# Mutating an antibody Fv against a RelE/StbE family toxin

The target is a bacterial addiction module toxin of the RelE/StbE family.

Target sequence: MSTVVWLDEALEDLKLIGEYIAQENANAAYNVLIKIKATADNLSRHPEIGRSGRVFGTREIVISDLPYILAYEITDRDIRILAVMHTSRKWPENFKHS

Starting Fv (heavy chain H: and light chain L:, each numbered sequentially; target residues take no prefix): VH: EVKLLESGGGLVQPGGSQKLSCAASGFTFSEYFMSWVRQAPGKGLEWIGEIRPEEDEANYTPSLKDKFIISRDNAKNTLYLQMSKVRSEDTALYYCARGKDYSLDYWGQGTTLTVSS VL: DIVMTQAAFSNPVTLGTSASISCRSSKSVPKFFGNIQLYWYLQKPGQSPQLLIYQLSNRASGVPDRFSSSGSGTDFTLRISRVEAEDVGVYYCAQANVGTATFGGGTKLEIK

This is the structural model for those sequences.
Amino acid sequence: MSTVVWLDEALEDLKLIGEYIAQENANAAYNVLIKIKATADNLSRHPEIGRSGRVFGTREIVISDLPYILAYEITDRDIRILAVMHTSRKWPENFKHS
Amino acid sequence: EVKLLESGGGLVQPGGSQKLSCAASGFTFSEYFMSWVRQAPGKGLEWIGEIRPEEDEANYTPSLKDKFIISRDNAKNTLYLQMSKVRSEDTALYYCARGKDYSLDYWGQGTTLTVSS
Amino acid sequence: DIVMTQAAFSNPVTLGTSASISCRSSKSVPKFFGNIQLYWYLQKPGQSPQLLIYQLSNRASGVPDRFSSSGSGTDFTLRISRVEAEDVGVYYCAQANVGTATFGGGTKLEIK
């Protein structure tokens, strides 16, 4: 089982996502961040469930039911979360009311 | 040597359909995003869309989404652009380009589609 | 969607002097993996576009060091020192994002 490590820029991505959503709904922001973190944590057991990433040597996984993609890298020692990227898809309605 | 050669252009009637091809060589085609970009006479570059190496997902400029279908055949090292219901504004030089990360690092010479008036 | 704006023509320059080409985006250009996703392409007369600069400031293979690019947020500049006759063409800035890309309208470099 590999250790999941968040790079500083991916942590900044999380911060900006949380702040954006919290302008409308603080509980929705929390739930979104939890889901993103849970998806990343699952990579420790299932590092190859993502697809080939846009950048060579990286992988990507779509966050279920959210307009976000995790970009990550598998190394000999760990799994590095490189970015959390917004897709061009619209927000689902449920984020505004949870 | 990376080479991209577009073909399938020519004269098409308004409302018609056309399929453009791009033959790739000199690299492992199945590992790269591939893109289509067009340039109307005397105008700038317009990104049409891209397709993932896995052949399963294409993304498009939103205004073109229902008009164009991008596909690829990795066994034949070929990228395709299917166009439907063409109009005079689709008259352009159509370029095939290789995606390296988020850049378009190699371009073909283009194939011209002319939609008669 | 992000709009990339360029003037259609640069101020004409004398061979051997410097030129600057501006690009402005309507929103902050994406930053992935610490890299700003701003690109420059050159289209010489009668030729296909070629990649010139990637990720804001990195020169593509074979591009001379007299080409440089800088900027942040929404304002970007391509600078060409010691302009040569073969630098004539149209320079396009572009941004890239997940599943999209957008070109500027292009700036034609003119020599006096």
């Amino acid at each position: 089982m590999s250790t999941v490590v968040w790079l500083d820029e991916a942590l900044e991505d999380l911060k900006l996502i949380g702040e954006y959503i919290a302008q409308e709904n603080a509980n929705a922001a929390y739930n979104v961040l939890i889901k993103i973190k849970a998806t990343a944590d699952n990579l420790s057991r299932h590092p190859e469930i993502g697809r080939s990433g846009r950048v060579f040597g990286t992988r990507e996984i779509v966050i279920s039911d959210l307009p976000y993609i995790l970009a990550y890298e598998i190394t000999d020692r760990d799994i590095r979360i490189l970015a959390v990227m917004h897709t061009s898809r619209k927000w689902p309605e449920n984020f505004k009311h949870s | 040597e990376v080479k991209l050669l577009e073909s399938g252009g020519g004269l098409v009637q308004p409302g018609g359909s056309q399929k453009l091809s791009c033959a790739a060589s000199g690299f492992t085609f199945s590992e790269y995003f591939m893109s289509w970009v067009r340039q109307a006479p005397g105008k700038g570059l317009e990104w049409i869309g891209e397709i993932r190496p896995e052949e399963d997902e294409a993304n498009y400029t939103p205004s073109l989404k229902d008009k164009f279908i991008i596909s690829r055949d990795n066994a034949k090292n070929t990228l395709y652009l299917q166009m439907s219901k063409v109009r005079s504004e689709d008259t352009a030089l159509y370029y095939c380009a290789r995606g390296k990360d988020y850049s378009l690092d190699y371009w073909g010479q283009g194939t011209t589609l002319t939609v008669s008036s | 969607d992000i709009v990339m704006t360029q003037a259609a023509f640069s101020n004409p320059v004398t061979l051997g002097t410097s030129a600057s080409i501006s690009c402005r985006s309507s929103k902050s250009v994406p930053k992935f993996f610490g890299n700003i996703q701003l690109y420059w392409y050159l289209q010489k007369p009668g030729q296909s576009p070629q990649l010139l600069i990637y990720q804001l400031s990195n020169r593509a293979s074979g591009v001379p060091d007299r080409f440089s690019s800088s900027g942040s947020g929404t304002d970007f500049t391509l600078r060409i020192s010691r302009v040569e006759a073969e630098d004539v063409g149209v320079y396009y800035c572009a941004q890239a994002n997940v599943g999209t890309a957008t070109f500027g309208g292009g700036t034609k470099l003119e020599i006096k």

All structures and effects on binding described here are predicted by computation, and none is measured.

Mutant 1. L:G99D replaces a CDR-L3 glycine that only grazes R54. The result is a predicted gain, and the mutant becomes the parent. The aspartate rests against T87 and hydrogen-bonds to the side chain and backbone of S88, probably anchoring this target loop. Its neighbor L:V98 gains a backbone hydrogen bond to R54.

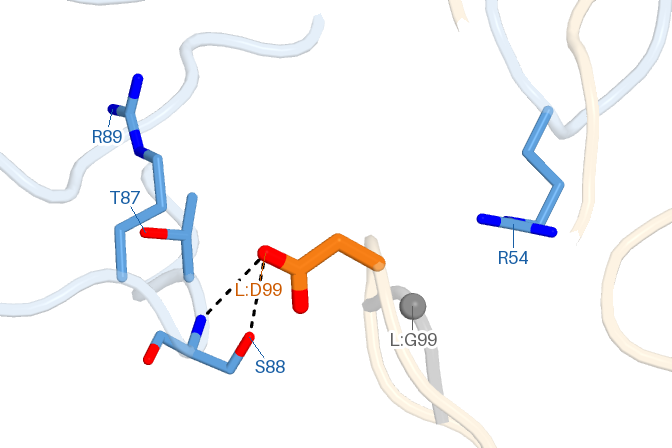
L:G99D beside R54, T87, S88 and R89, with the old side chain gray, the new one orange and target residues blue. Each close-up shows one of several predicted models, with close polar atoms joined by dashes; some don't hold up in repeat predictions, and the text doesn't count them.

Mutant 2. L:F33M alters a CDR-L1 ring lying on a hydrophobic patch formed by V55 and the strand residues A71, L82 and A83. The ranking is essentially unchanged, and the parent stays. Methionine reaches only L82 and A83, but that greasy contact seems to suffice.

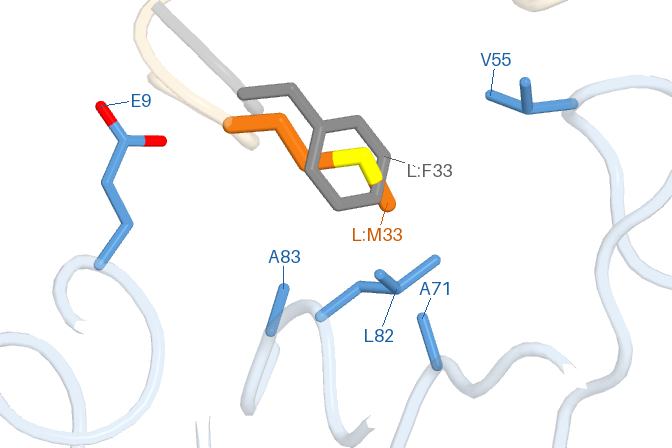
L:F33M with E9, V55, A71, L82 and A83.

Mutant 3. H:P53Q and H:E54H change CDR-H2, where the proline touches S52 and the glutamate lies against R51 and hydrogen-bonds to S52. The pair ranks lower and is dropped. Glutamine still meets S52, histidine hardly does, and the salt bridge from H:E57 to R51 disappears. Removing an acid near R51 or loosening a proline-stiffened loop could be responsible.

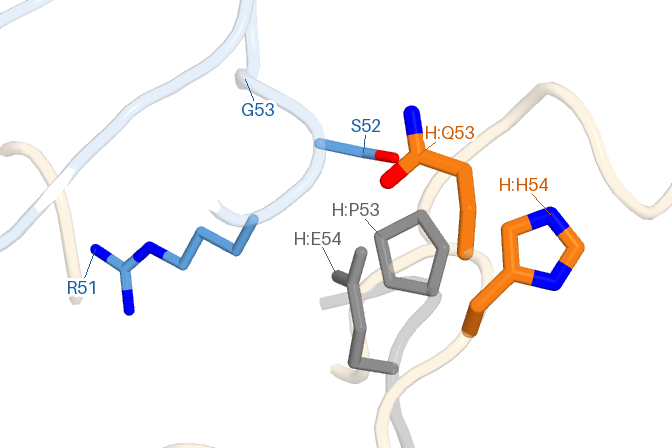
H:P53Q and H:E54H near R51, S52 and G53.

Mutant 4. H:Y102F removes the hydroxyl from a CDR-H3 ring touching R54 and V55, while L:T100S trims a CDR-L3 residue that brushes S88. The mutant ranks level with the parent and is not kept. Phenylalanine retains the R54 contact and serine still brushes S88, so the hydroxyl and methyl groups appear dispensable.

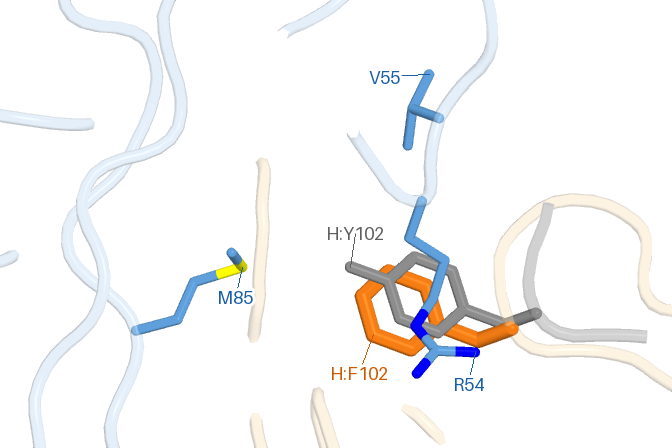
H:Y102F with R54, V55 and M85.

Mutant 5. H:R52I and H:E54V both fall in CDR-H2. The arginine, though close to the like charges of R51 and R54, forms a salt bridge with E60 and a hydrogen bond to the S52 backbone; the glutamate contacts R51 and S52. A large predicted loss follows, with no reliable placement of the Fv. Branched hydrocarbons probably suit this polar surface poorly, though their separate effects are unknown.

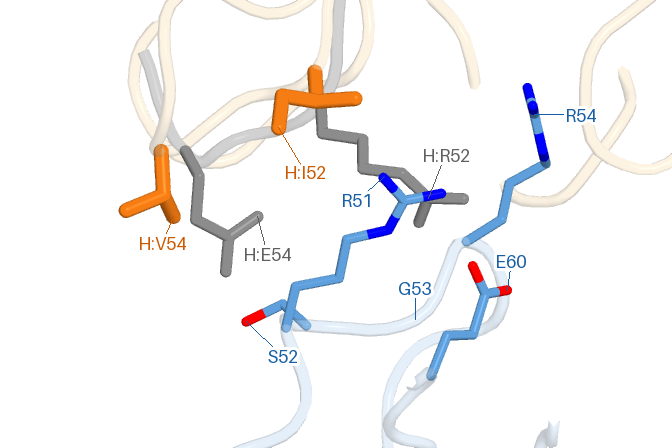
H:R52I and H:E54V near R51, S52, G53, R54 and E60.

Mutant 6. H:E54D shortens the acid that contacts R51 and S52, and L:F33Y adds a hydroxyl to the ring on the hydrophobic patch. This combination ranks higher, and both mutations are carried forward. Tyrosine covers the same residues as before, aspartate makes no lasting contact, and H:R52 loses its bridge to E60. The contacts do not explain the gain, but they suggest that the glutamate's hydrogen bonds to S52 are not essential.

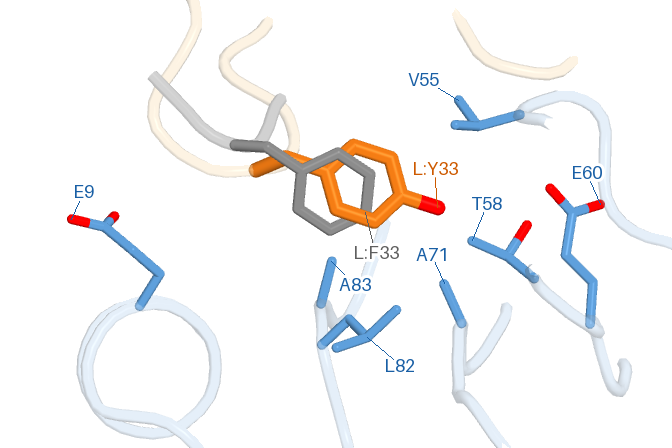
L:F33Y with E9, V55, T58, E60, A71, L82 and A83.

Mutant 7. H:K100Y replaces a CDR-H3 lysine that has no stable target contact, and H:Y102F again alters the ring against R54. Together they give a predicted gain and define the new parent. H:Y100 settles against F56, H:F102 stays on R54, and the bridge from H:R52 to E60 returns. Since H:Y102F was part of a neutral pair in mutant 4, the new tyrosine is the likelier contributor, adding aromatic contact while removing a positive charge near an arginine-rich loop.

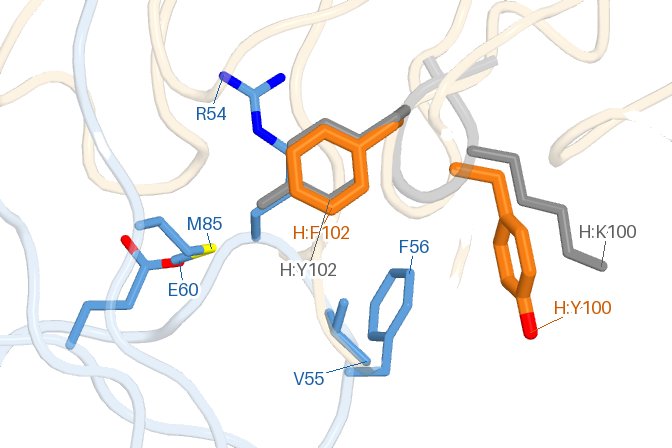
H:K100Y and H:Y102F with R54, V55, F56, E60 and M85.

Mutant 8. L:Y33N and L:G34Y change the ring on the hydrophobic patch and the adjacent glycine, which just reaches the helix residue E9. The mutant ranks far worse, and its binding mode is uncertain. A small amide may cover the patch badly, or a bulky ring may not fit in place of glycine.

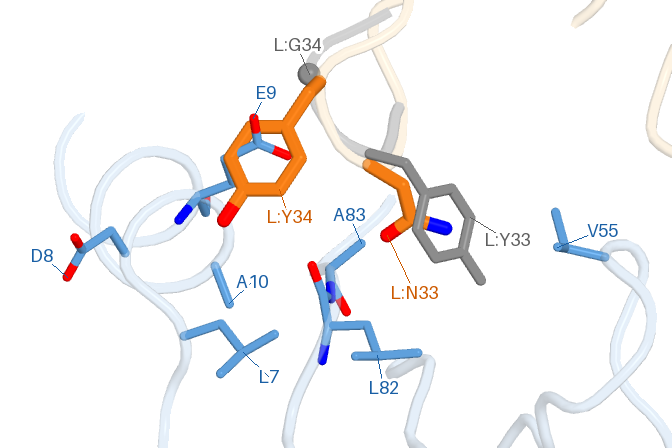
L:Y33N and L:G34Y laid onto the parent's pose, near E9, V55, L82 and A83.

Mutant 9. H:E50Y replaces the CDR-H2 glutamate that forms a salt bridge with R54. The predicted loss is large. Tyrosine lies against R54 and hydrogen-bonds to it, but cannot balance its charge. This single mutation suggests that R54 needs an acidic partner here, although the extra bulk may also matter.

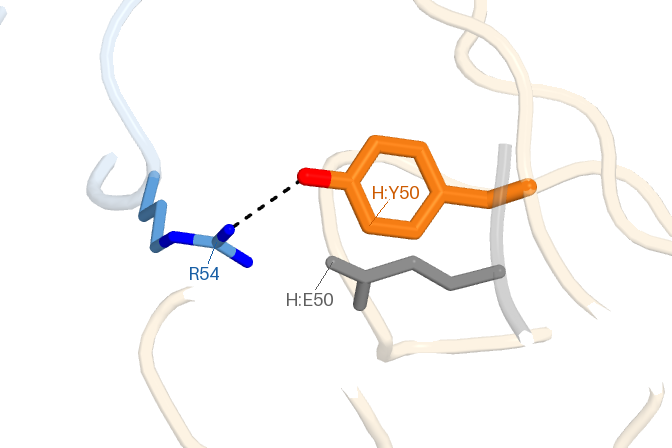
H:E50Y beside R54.

Mutant 10. H:Y100I and H:D101L alter the CDR-H3 residues touching F56 and V55, respectively. The mutant falls far below the parent in rank. Leucine contacts R54 and V55 and makes a backbone hydrogen bond to R54, but neither isoleucine nor H:Y32 holds on to F56. The cost may lie in the lost aromatic contacts, the loss of an acid near R54, or both.

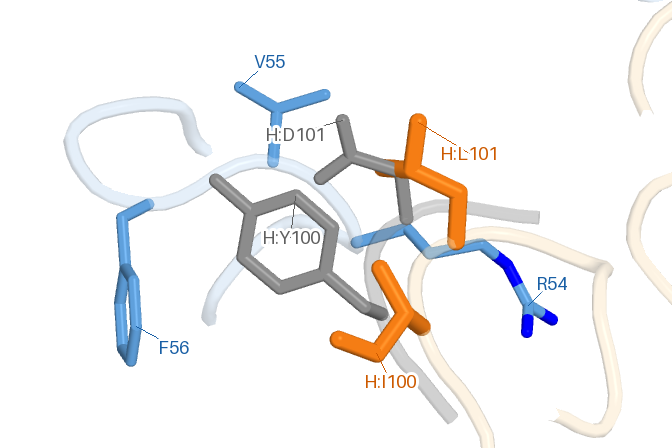
H:Y100I and H:D101L with R54, V55 and F56.

Mutant 11. H:Y32N removes a CDR-H1 ring from F56, and H:F102W enlarges the ring on R54. No clear change is predicted, so the parent stands. Tryptophan spreads over R54, V55 and M85, while positions H:32 and H:100 both let go of F56. Either the larger ring compensates, or the F56 contacts count for relatively little.

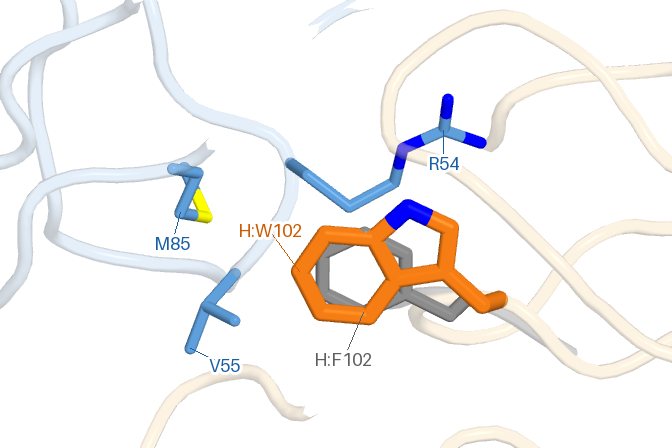
H:F102W with R54, V55 and M85.

Mutant 12. H:Y32Q and H:F102D revisit the same rings, on F56 and R54. This pair ranks much lower. The F56 contacts vanish, as in mutant 11, and aspartate gains a salt bridge to R54. The comparison suggests that H:102 needs a ring more than a charge, although the residues at H:32 also differ.

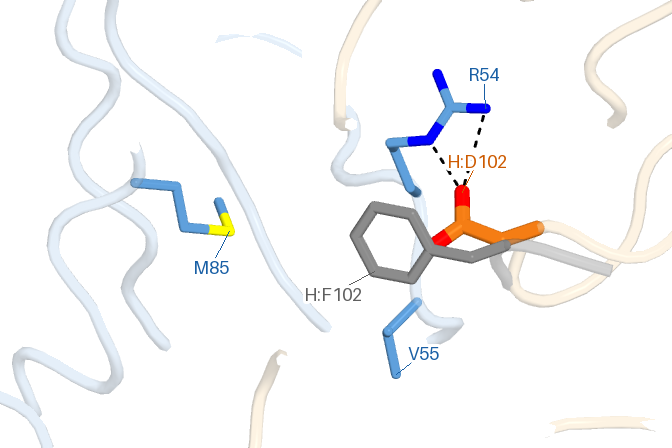
H:F102D with R54, V55 and M85.

Mutant 13. H:F33W enlarges a CDR-H1 ring against R54, and L:F32M replaces a CDR-L1 ring against M85. The ranking holds steady, and neither is kept. Each new residue retains its predecessor's partner, which suggests that both sites tolerate other large nonpolar side chains. Nearby, H:R52 trades its E60 bridge for a hydrogen bond to the S52 side chain.

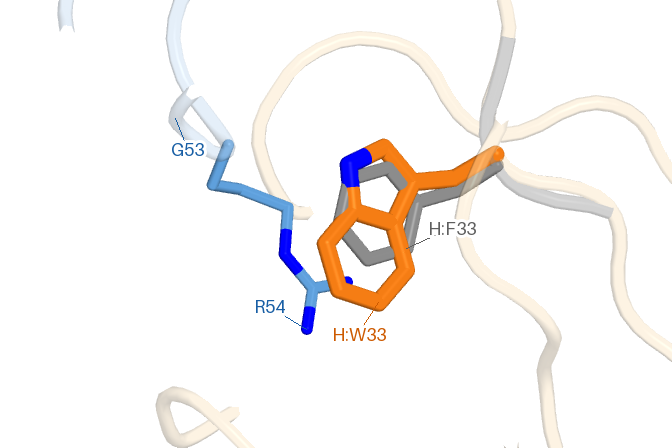
H:F33W beside G53 and R54.

Mutant 14. H:E31W replaces a CDR-H1 acid that skims F56, and L:D99E lengthens the acid hydrogen-bonded to S88. The outcome is a large predicted loss, without a dependable model of the complex. Glutamate may overshoot S88, or tryptophan may crowd the edge of the interface; the pair cannot distinguish these causes.

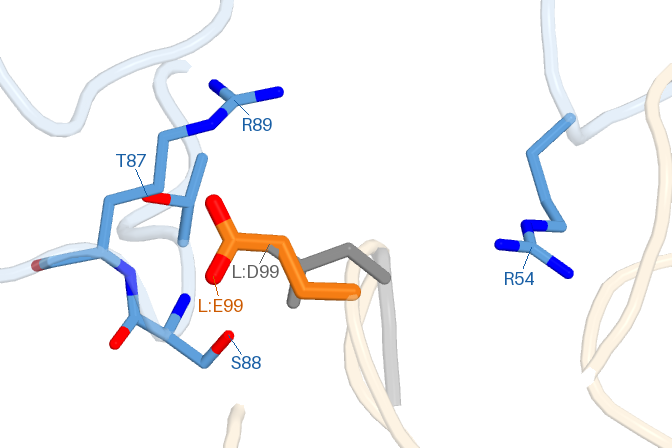
L:D99E laid onto the parent's pose, near R54, T87, S88 and R89.

Mutant 15. H:F33P and L:Y33E replace the rings on R54 and the hydrophobic patch, respectively. The mutant ranks far worse and cannot be positioned with confidence. Proline may distort CDR-H1, and glutamate would bring a charge onto a nonpolar surface. Either could account for the result.

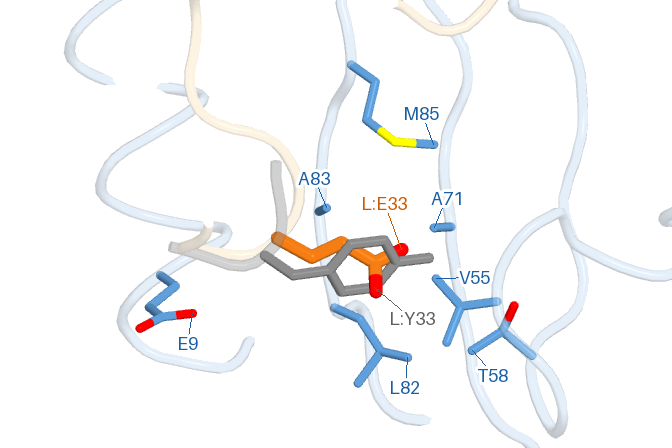
L:Y33E laid onto the parent's pose, near V55, A71, L82, A83 and M85.

The best design overall is mutant 7, carrying H:E54D, H:K100Y, H:Y102F, L:F33Y and L:G99D. It ranks far better than the starting Fv, and its predicted interface is moderately confident.

Final sequence: VH: EVKLLESGGGLVQPGGSQKLSCAASGFTFSEYFMSWVRQAPGKGLEWIGEIRPDEDEANYTPSLKDKFIISRDNAKNTLYLQMSKVRSEDTALYYCARGYDFSLDYWGQGTTLTVSS VL: DIVMTQAAFSNPVTLGTSASISCRSSKSVPKFYGNIQLYWYLQKPGQSPQLLIYQLSNRASGVPDRFSSSGSGTDFTLRISRVEAEDVGVYYCAQANVDTATFGGGTKLEIK

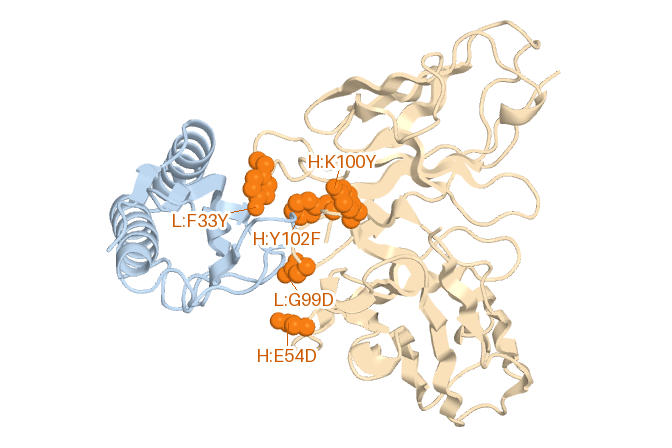
The final complex, with the target pale blue, the binder pale orange and side chains that differ from the start as orange spheres.

The predictions favor a binder that surrounds R54 with an acid at H:50 and aromatic rings at H:33 and H:102. Along the same target loop, they favor a polar CDR-H2, with H:R52 reaching S52 and E60 and H:E57 pairing with R51. The best design also keeps aspartates at H:54 and H:101 and sets tyrosines at H:32 and H:100 against F56, though the evidence for each is less direct.

On the light chain, the predictions favor a large, mostly nonpolar side chain at L:33 over V55, A71, L82 and A83, nonpolar residues at L:32 and L:98 against M85, and aspartate at L:99 to hydrogen-bond with S88. The clearest change to avoid is trading the H:E50 salt bridge for a bulky neutral ring. Paired mutations also caution against hydrophobic replacements at H:52 and H:54, small polar or charged residues at L:33, and an acid at H:102.